# Editing a minibinder against the Bkd operon transcriptional regulator

The binder covers an exposed strand edge on the Bkd operon transcriptional regulator from Pseudomonadota, along with a neighbouring helical surface where hydrophobic side chains sit among glutamates. All structures and outcomes here are computed predictions, untested by experiment.

Target sequence: MSRETPKDLDRTDWRILDHLQKDGAATAAEVAERVGLSQSPCWRRIQRLEGMGVIRRRVALLDRKRLGLNVLIFSHVKLEAHSGDRLEEFRDAIRRIPEVQECFVLMGQVDFLLRIVAADIEAYEKLFFEKLSKLPGVREINSMIAVSAMKETTELPLPMP

Starting binder: GVTILIEESGDRVYAKVTFESKSGFRLILQLFVRKSHPDFKKLERGFFRMARRFKELDEEERR

The two are predicted to dock like this:
Amino acid sequence: MSRETPKDLDRTDWRILDHLQKDGAATAAEVAERVGLSQSPCWRRIQRLEGMGVIRRRVALLDRKRLGLNVLIFSHVKLEAHSGDRLEEFRDAIRRIPEVQECFVLMGQVDFLLRIVAADIEAYEKLFFEKLSKLPGVREINSMIAVSAMKETTELPLPMP
Amino acid sequence: GVTILIEESGDRVYAKVTFESKSGFRLILQLFVRKSHPDFKKLERGFFRMARRFKELDEEERR
Repeated sequence: MSRETPKDLDRTDWRILDHLQKDGAATAAEVAERVGLSQSPCWRRIQRLEGMGVIRRRVALLDRKRLGLNVLIFSHVKLEAHSGDRLEEFRDAIRRIPEVQECFVLMGQVDFLLRIVAADIEAYEKLFFEKLSKLPGVREINSMIAVSAMKETTELPLPMP
Repeated sequence: GVTILIEESGDRVYAKVTFESKSGFRLILQLFVRKSHPDFKKLERGFFRMARRFKELDEEERR
């Protein structure tokens, strides 16, 4: 069986996705009421969207500052020039560090941008010296503390009628 | 070695600490913040705490 692609999404599918990205706990009945469907067709559309992988999973969004995770750090990590065979080791090490929320490959094969959360700078210091500075193949870590978040959102800009 | 740069311009503070090992490994921490920021003193303390750790690392390398 072939999976459907985003090209096969109709206006109602997009409206379902837009609602669910804002309220992932919404039931099929609640979504149906919002988009003008009866419950059964809406449920089937949601199941299909989940089966396609367009809806990856439904989770609660947490407020990190209310939970005491007050520091956001962006670190640019450069690996040694001949670290191609160490890249797998680096990826595995990063995956084991829960404070590292995101890791992006930048331009070049050995440049990464990490998004890191920590309770405070003291916690970041501990993480930095115990784990980040010991990442395999690292030649440079340049960390910048984000002093405020002007905008943080999980909402994707969907094509809405 | 360890280099610390502090630049102030009115309400703005830019702080940077760099450790560079003998082999060329580099650690850098940067903070760019307004003095009026509600967490300024906390951020400043954290920066200098990290700078002290960089200096300790440098001293350990020179042992």

The binder has 63 residues, so any higher residue number below belongs to the target. Its third strand pairs with the target backbone from R139 to I145, while its helix lies across I121, E122, Y124, E125, F128 and F129. Each variant is compared with the reference, the best design so far, and its edits carry forward only if it becomes the new reference.

1. If the binder carried Q30H and L43I, would its modelled binding get stronger? Prediction: No, it would weaken. On the strand, histidine preserves glutamine's hydrogen bond to N142 and its backbone pairing. On the helix, I43 still meets I121 but loses leucine's contact with V147, which may be the cost.

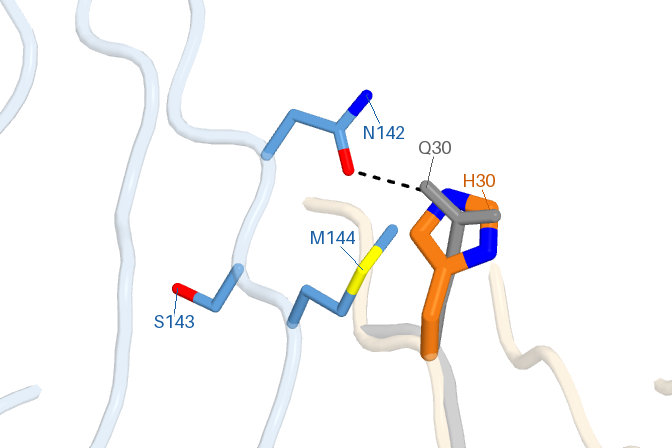
Q30H beside N142, S143 and M144, with the old side chain gray, the new one orange and target residues blue. Throughout, dashed lines are the polar contacts of just the one model drawn; some don't hold up in repeat predictions, and the text doesn't count them.

2. Which word fits the expected binding with F25Y and R26Q: stronger or weaker? Prediction: Weaker. Both edits sit early in the pairing strand. Tyrosine stays against V138 and R139 and adds a hydrogen bond to the S133 backbone. Glutamine keeps the strand paired but, being neutral, gives up arginine's salt bridge to E140, a loss that may outweigh the new bond.

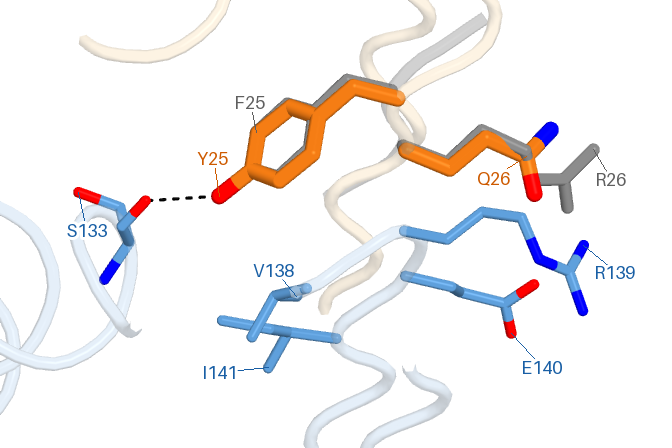
F25Y and R26Q with target S133 and V138 through I141.

3. Suppose the reference acquires R26Q and K42M: which way does computed binding move? Prediction: Downward, most likely. Methionine reaches I121 from a helix position where lysine has no steady contact, but the E140 salt bridge disappears again. The shared R26Q points toward that charge pair mattering, though neither variant isolates it.

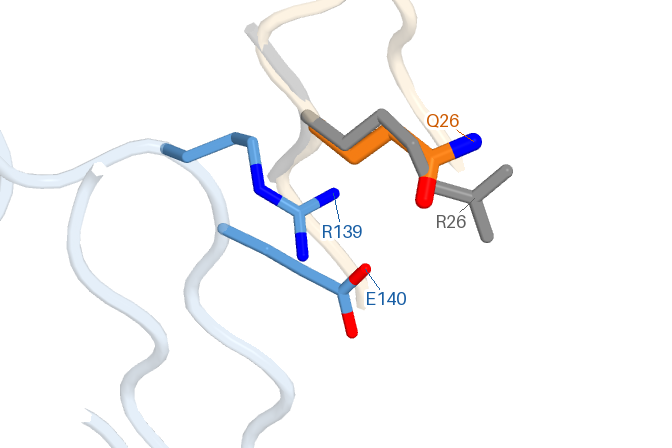
R26Q next to target R139 and E140.

4. Do R26P and K42E favour or disfavour predicted binding? Prediction: They disfavour it heavily. The binder can no longer be placed reliably, so its new contacts are unknown. Proline lacks both arginine's charge and the backbone NH used in strand pairing, so it plausibly disrupts the hold on R139 through I141. E42 also brings negative charge toward an acidic surface.

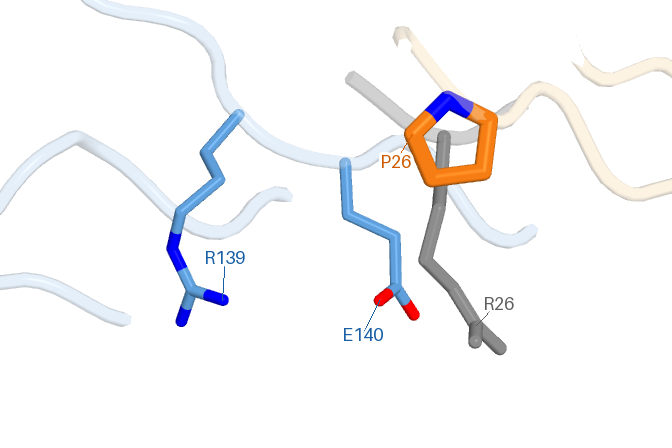
R26P shown with target R139 and E140.

5. Would L27W and L43Y together strengthen modelled binding? Prediction: Yes, they would. On the strand, tryptophan retains leucine's contacts with F128 and I141 and extends to F129 and S133. On the helix, tyrosine adds I145 to I121 and V147. The larger rings seem to fill these mostly hydrophobic patches better, although binder I28 loses touch with E140. This variant becomes the reference.

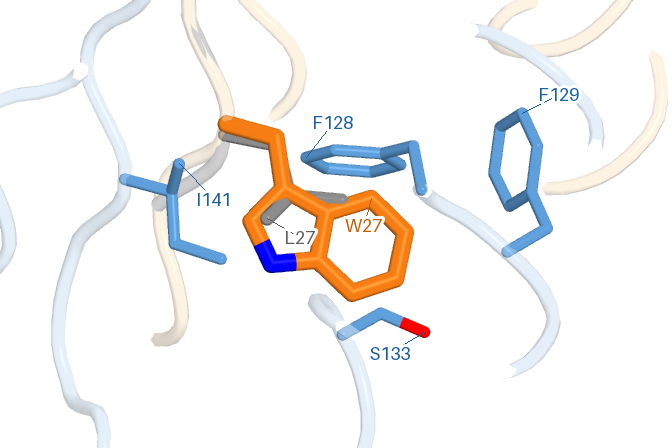
L27W among target F128, F129, S133 and I141.

6. Stronger or weaker: what should we expect from Y43Q with F54I? Prediction: Much weaker. Glutamine keeps only I121 of tyrosine's partners, and isoleucine merely grazes F129 where phenylalanine rests against both F128 and F129. Binder W27 also loses F129, and H37 its hydrogen bond to V147. Removing both helix rings probably loosens the hydrophobic cover.

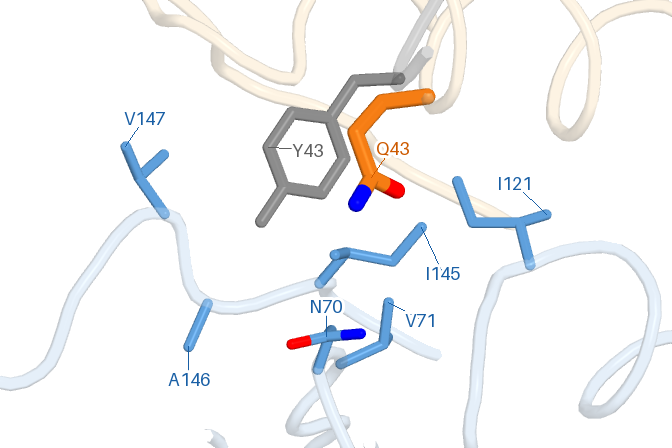
Y43Q near target I121, I145 and V147.

7. If the reference takes on W27F and Y43I, where does computed binding go? Prediction: Probably down. Phenylalanine holds F128 and I141 but falls short of F129 and S133, while isoleucine gives up I145. These contacts match those of the original leucines, suggesting that reach matters beyond simply being hydrophobic.

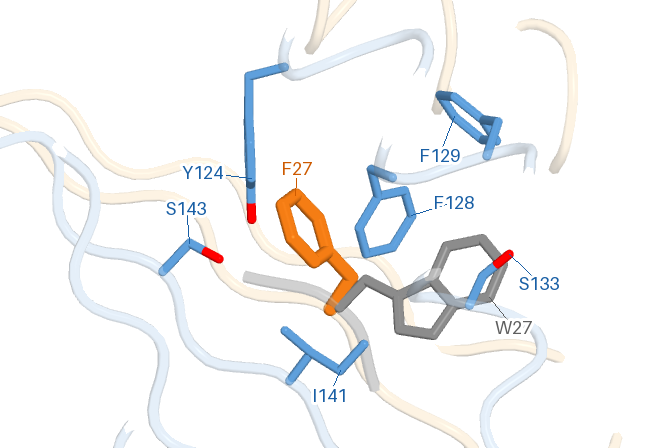
W27F amid target F128, F129, S133 and I141.

8. Does pairing Q30E with Y43L help or hurt predicted binding? Prediction: It hurts. Glutamate preserves glutamine's contacts, including the N142 hydrogen bond, but leucine touches only V147, and binder F54 slips off F128. The lost packing is a likely cause, though placing a charge at the interface may also carry a cost.

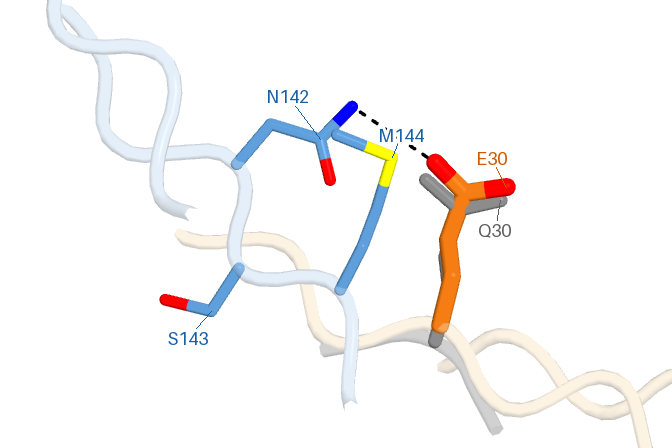
Q30E alongside target N142, S143 and M144.

9. If the binder carried F32R and R49S, would modelled binding tighten? Prediction: Yes, it would. Strand position 32 only brushes V147 before and after. On the helix, serine replaces arginine's salt bridges to E122 and E125 with a hydrogen bond to E125. Binder W27 trades F129 for E140, and F54 loses F128. These contacts do not readily explain the gain, but both edits join the reference.

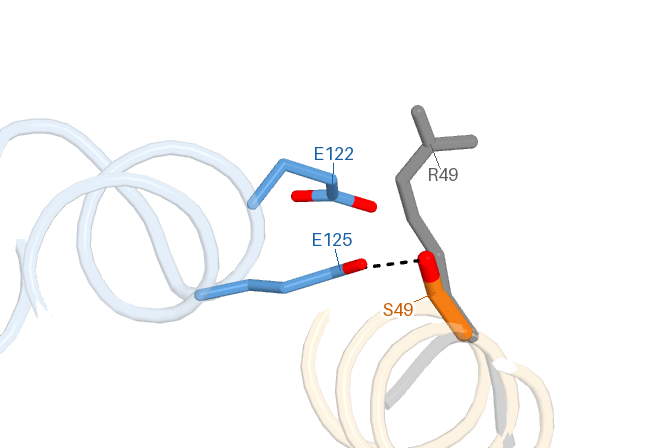
R49S facing target E122 and E125.

10. Is the expected binding with S49R and F54L stronger or weaker? Prediction: Far weaker. Arginine exchanges serine's E125 hydrogen bond for a salt bridge to E122. Leucine still meets F129, as phenylalanine does, but binder L57 loses that residue while W27 shifts toward it from E140. Altered helix packing may contribute, though the size of the drop is hard to explain.

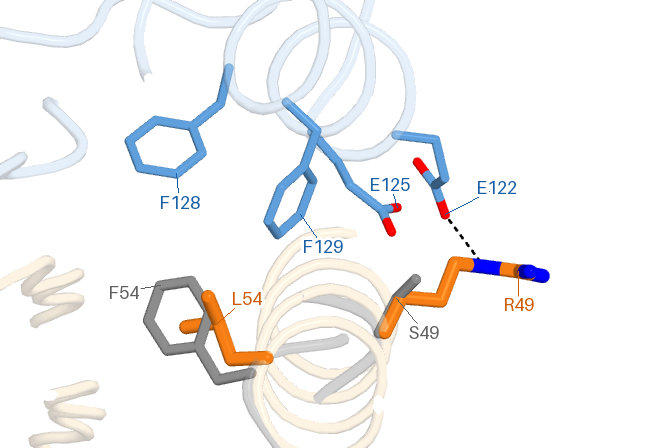
S49R and F54L with target E122, E125, F128 and F129.

11. Give the reference W27L and S49R: which direction does computed binding take? Prediction: Downward, most likely. Leucine keeps F128 and I141 but loses tryptophan's contacts with S133, V138 and E140. Arginine bridges to E122 and E125 again without rescuing the variant, which fits the idea that tryptophan's broad footprint is valuable.

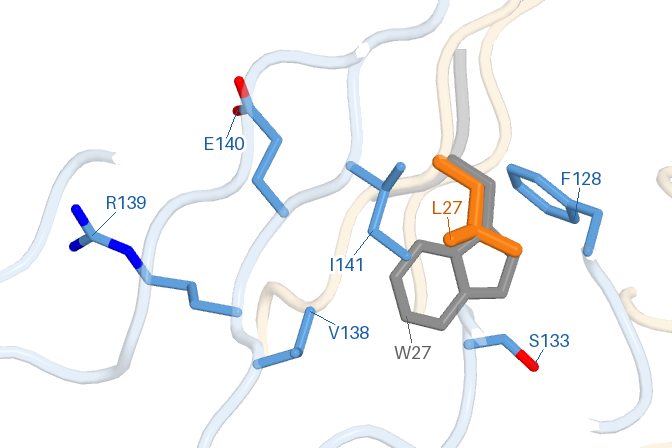
W27L beside target F128, S133 and V138 through I141.

12. Do V33A and Y43I favour modelled binding or work against it? Prediction: They work against it. Shortening strand residue 33 leaves it hardly reaching V147. Isoleucine loses tyrosine's contact with I145 and only skims I121 and V147. Both edits appear to uncover the same hydrophobic patch.

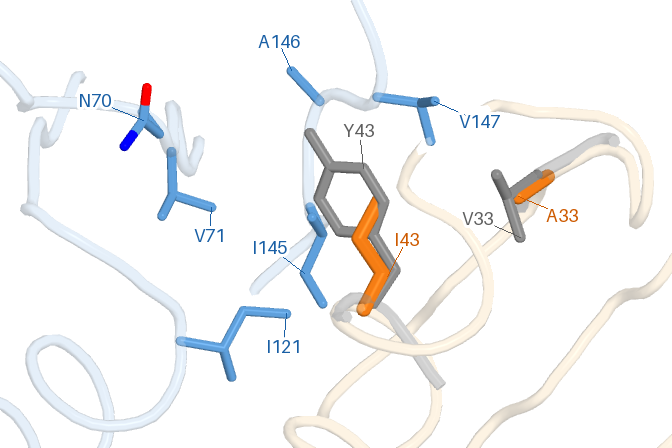
V33A and Y43I around target I121, I145 and V147.

13. Would a binder with I28L and L31R be expected to hold more tightly? Prediction: No, much more loosely. Leucine preserves the backbone pairing and adds contact with E140. R31 still lies against I145, but binder M50 loses Y124, and W27 swaps E140 for F129. A likely problem is the charged arginine occupying leucine's place on a nonpolar surface.

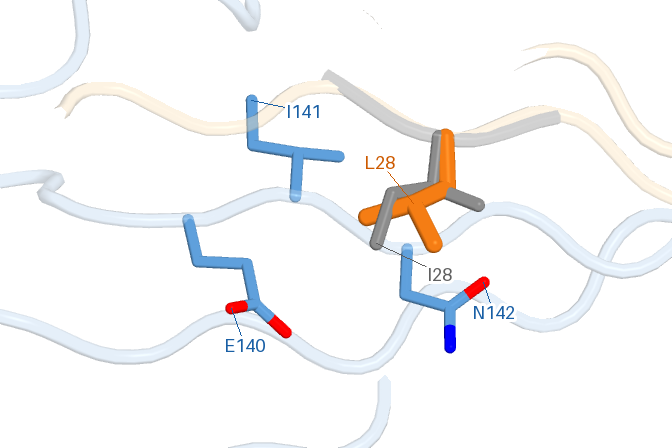
I28L across from target E140, I141 and N142.

14. Pick the word for predicted binding with Y43Q and R53E: stronger or weaker? Prediction: Weaker. Glutamine again loses I145 and V147. Further along the helix, E53 stays against F129 but turns a salt bridge with E125 into a close meeting of negative charges. Both changes plausibly hurt, despite a new salt bridge from binder K42 to D120.

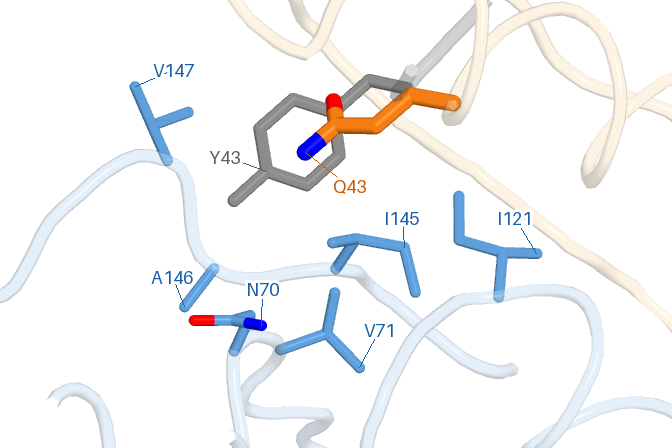
Y43Q with target I121, I145, A146 and V147.

15. Where does computed binding move if the reference gains G24T and S49R? Prediction: Probably downward. Strand position 24 has only a glancing contact with R139 either way. Arginine replaces serine's hydrogen bond with salt bridges to E122 and E125, so the contacts offer no clear reason. Immobilising a long side chain may be costly, as may losing glycine's backbone freedom.

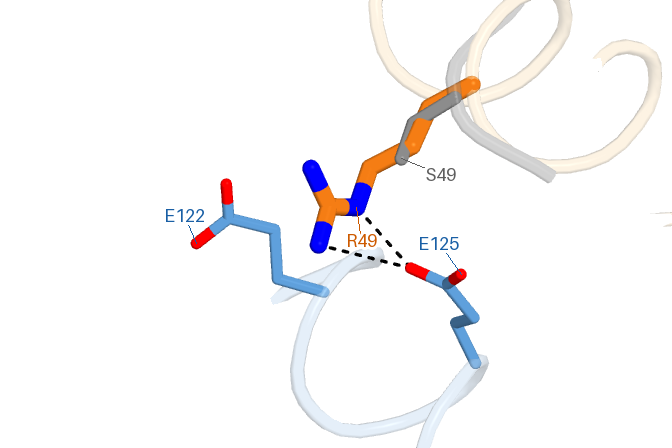
S49R opposite target E122 and E125.

16. Does F47Q with S49R favour or disfavour modelled binding? Prediction: It strongly disfavours it. Helix residue 47 scarcely meets the target, brushing I121 as phenylalanine and I145 as glutamine. Arginine restores its salt bridges, but binder M50 loses F128. F47 may support the interface indirectly through packing that polar glutamine cannot supply.

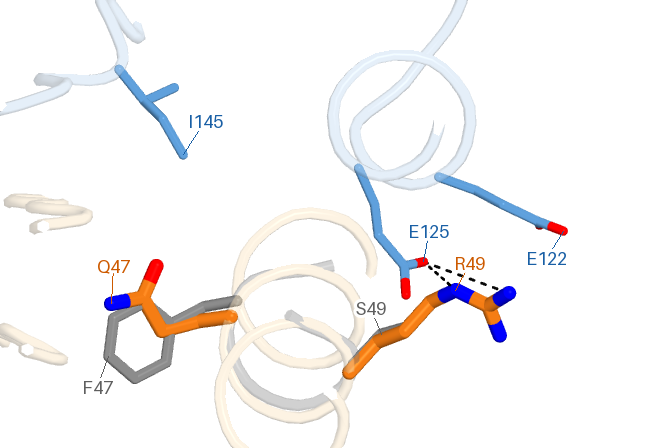
F47Q and S49R with target E122, E125 and I145.

17. If the binder carried F25K and F54M, would its computed binding improve? Prediction: Yes, it would. Lysine touches V138 and R139 more lightly than phenylalanine does, and methionine likewise eases away from F129. Binder I28 regains E140, but the contacts otherwise leave the gain unexplained. Both edits are kept.

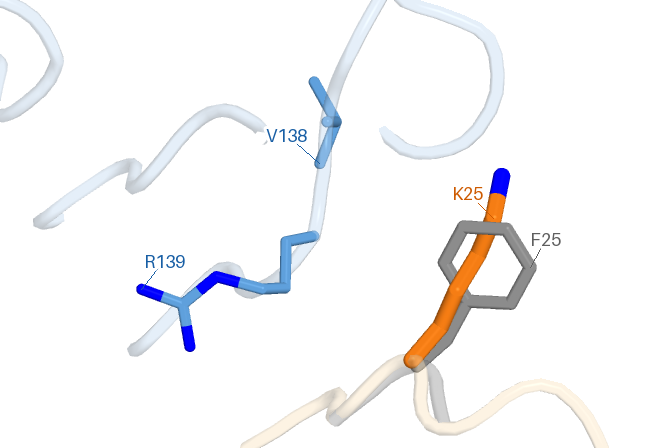
F25K next to target V138 and R139.

Variant 17 is the best design overall, carrying F25K, L27W, F32R, L43Y, R49S and F54M, and is predicted to bind far better than the start.

Final binder: GVTILIEESGDRVYAKVTFESKSGKRWILQLRVRKSHPDFKKYERGFFSMARRMKELDEEERR

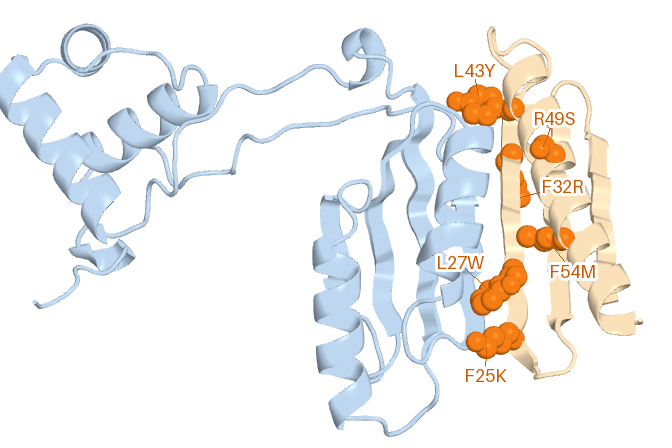
The final complex, with the target pale blue, the binder pale orange and side chains that differ from the start as orange spheres.

So what does this target want? Because the edits come in pairs, individual preferences remain inferences. The predictions favour a binder strand paired through positions 26, 28 and 30, with a positive R26 facing target E140. They favour large aromatics at 27 and 43: tryptophan over F128 and I141, and tyrosine across I121, I145 and V147. Hydrophobic L29, L31 and V33 cover I145 and V147, while M50 and L57 meet the target's aromatic patch. Beside the glutamates, the best design uses a small, polar S49 for E125 and a positive R45 for E122.

The predictions argue against proline or a lost charge at 26, smaller side chains at 27 and 43, arginine at 31, glutamine at 47 and an acid at 53. Position 54 accepts flexible methionine, whereas the variants with branched leucine or isoleucine fare badly. Extra salt bridges are no guarantee either: every variant restoring R49 is predicted to bind less well.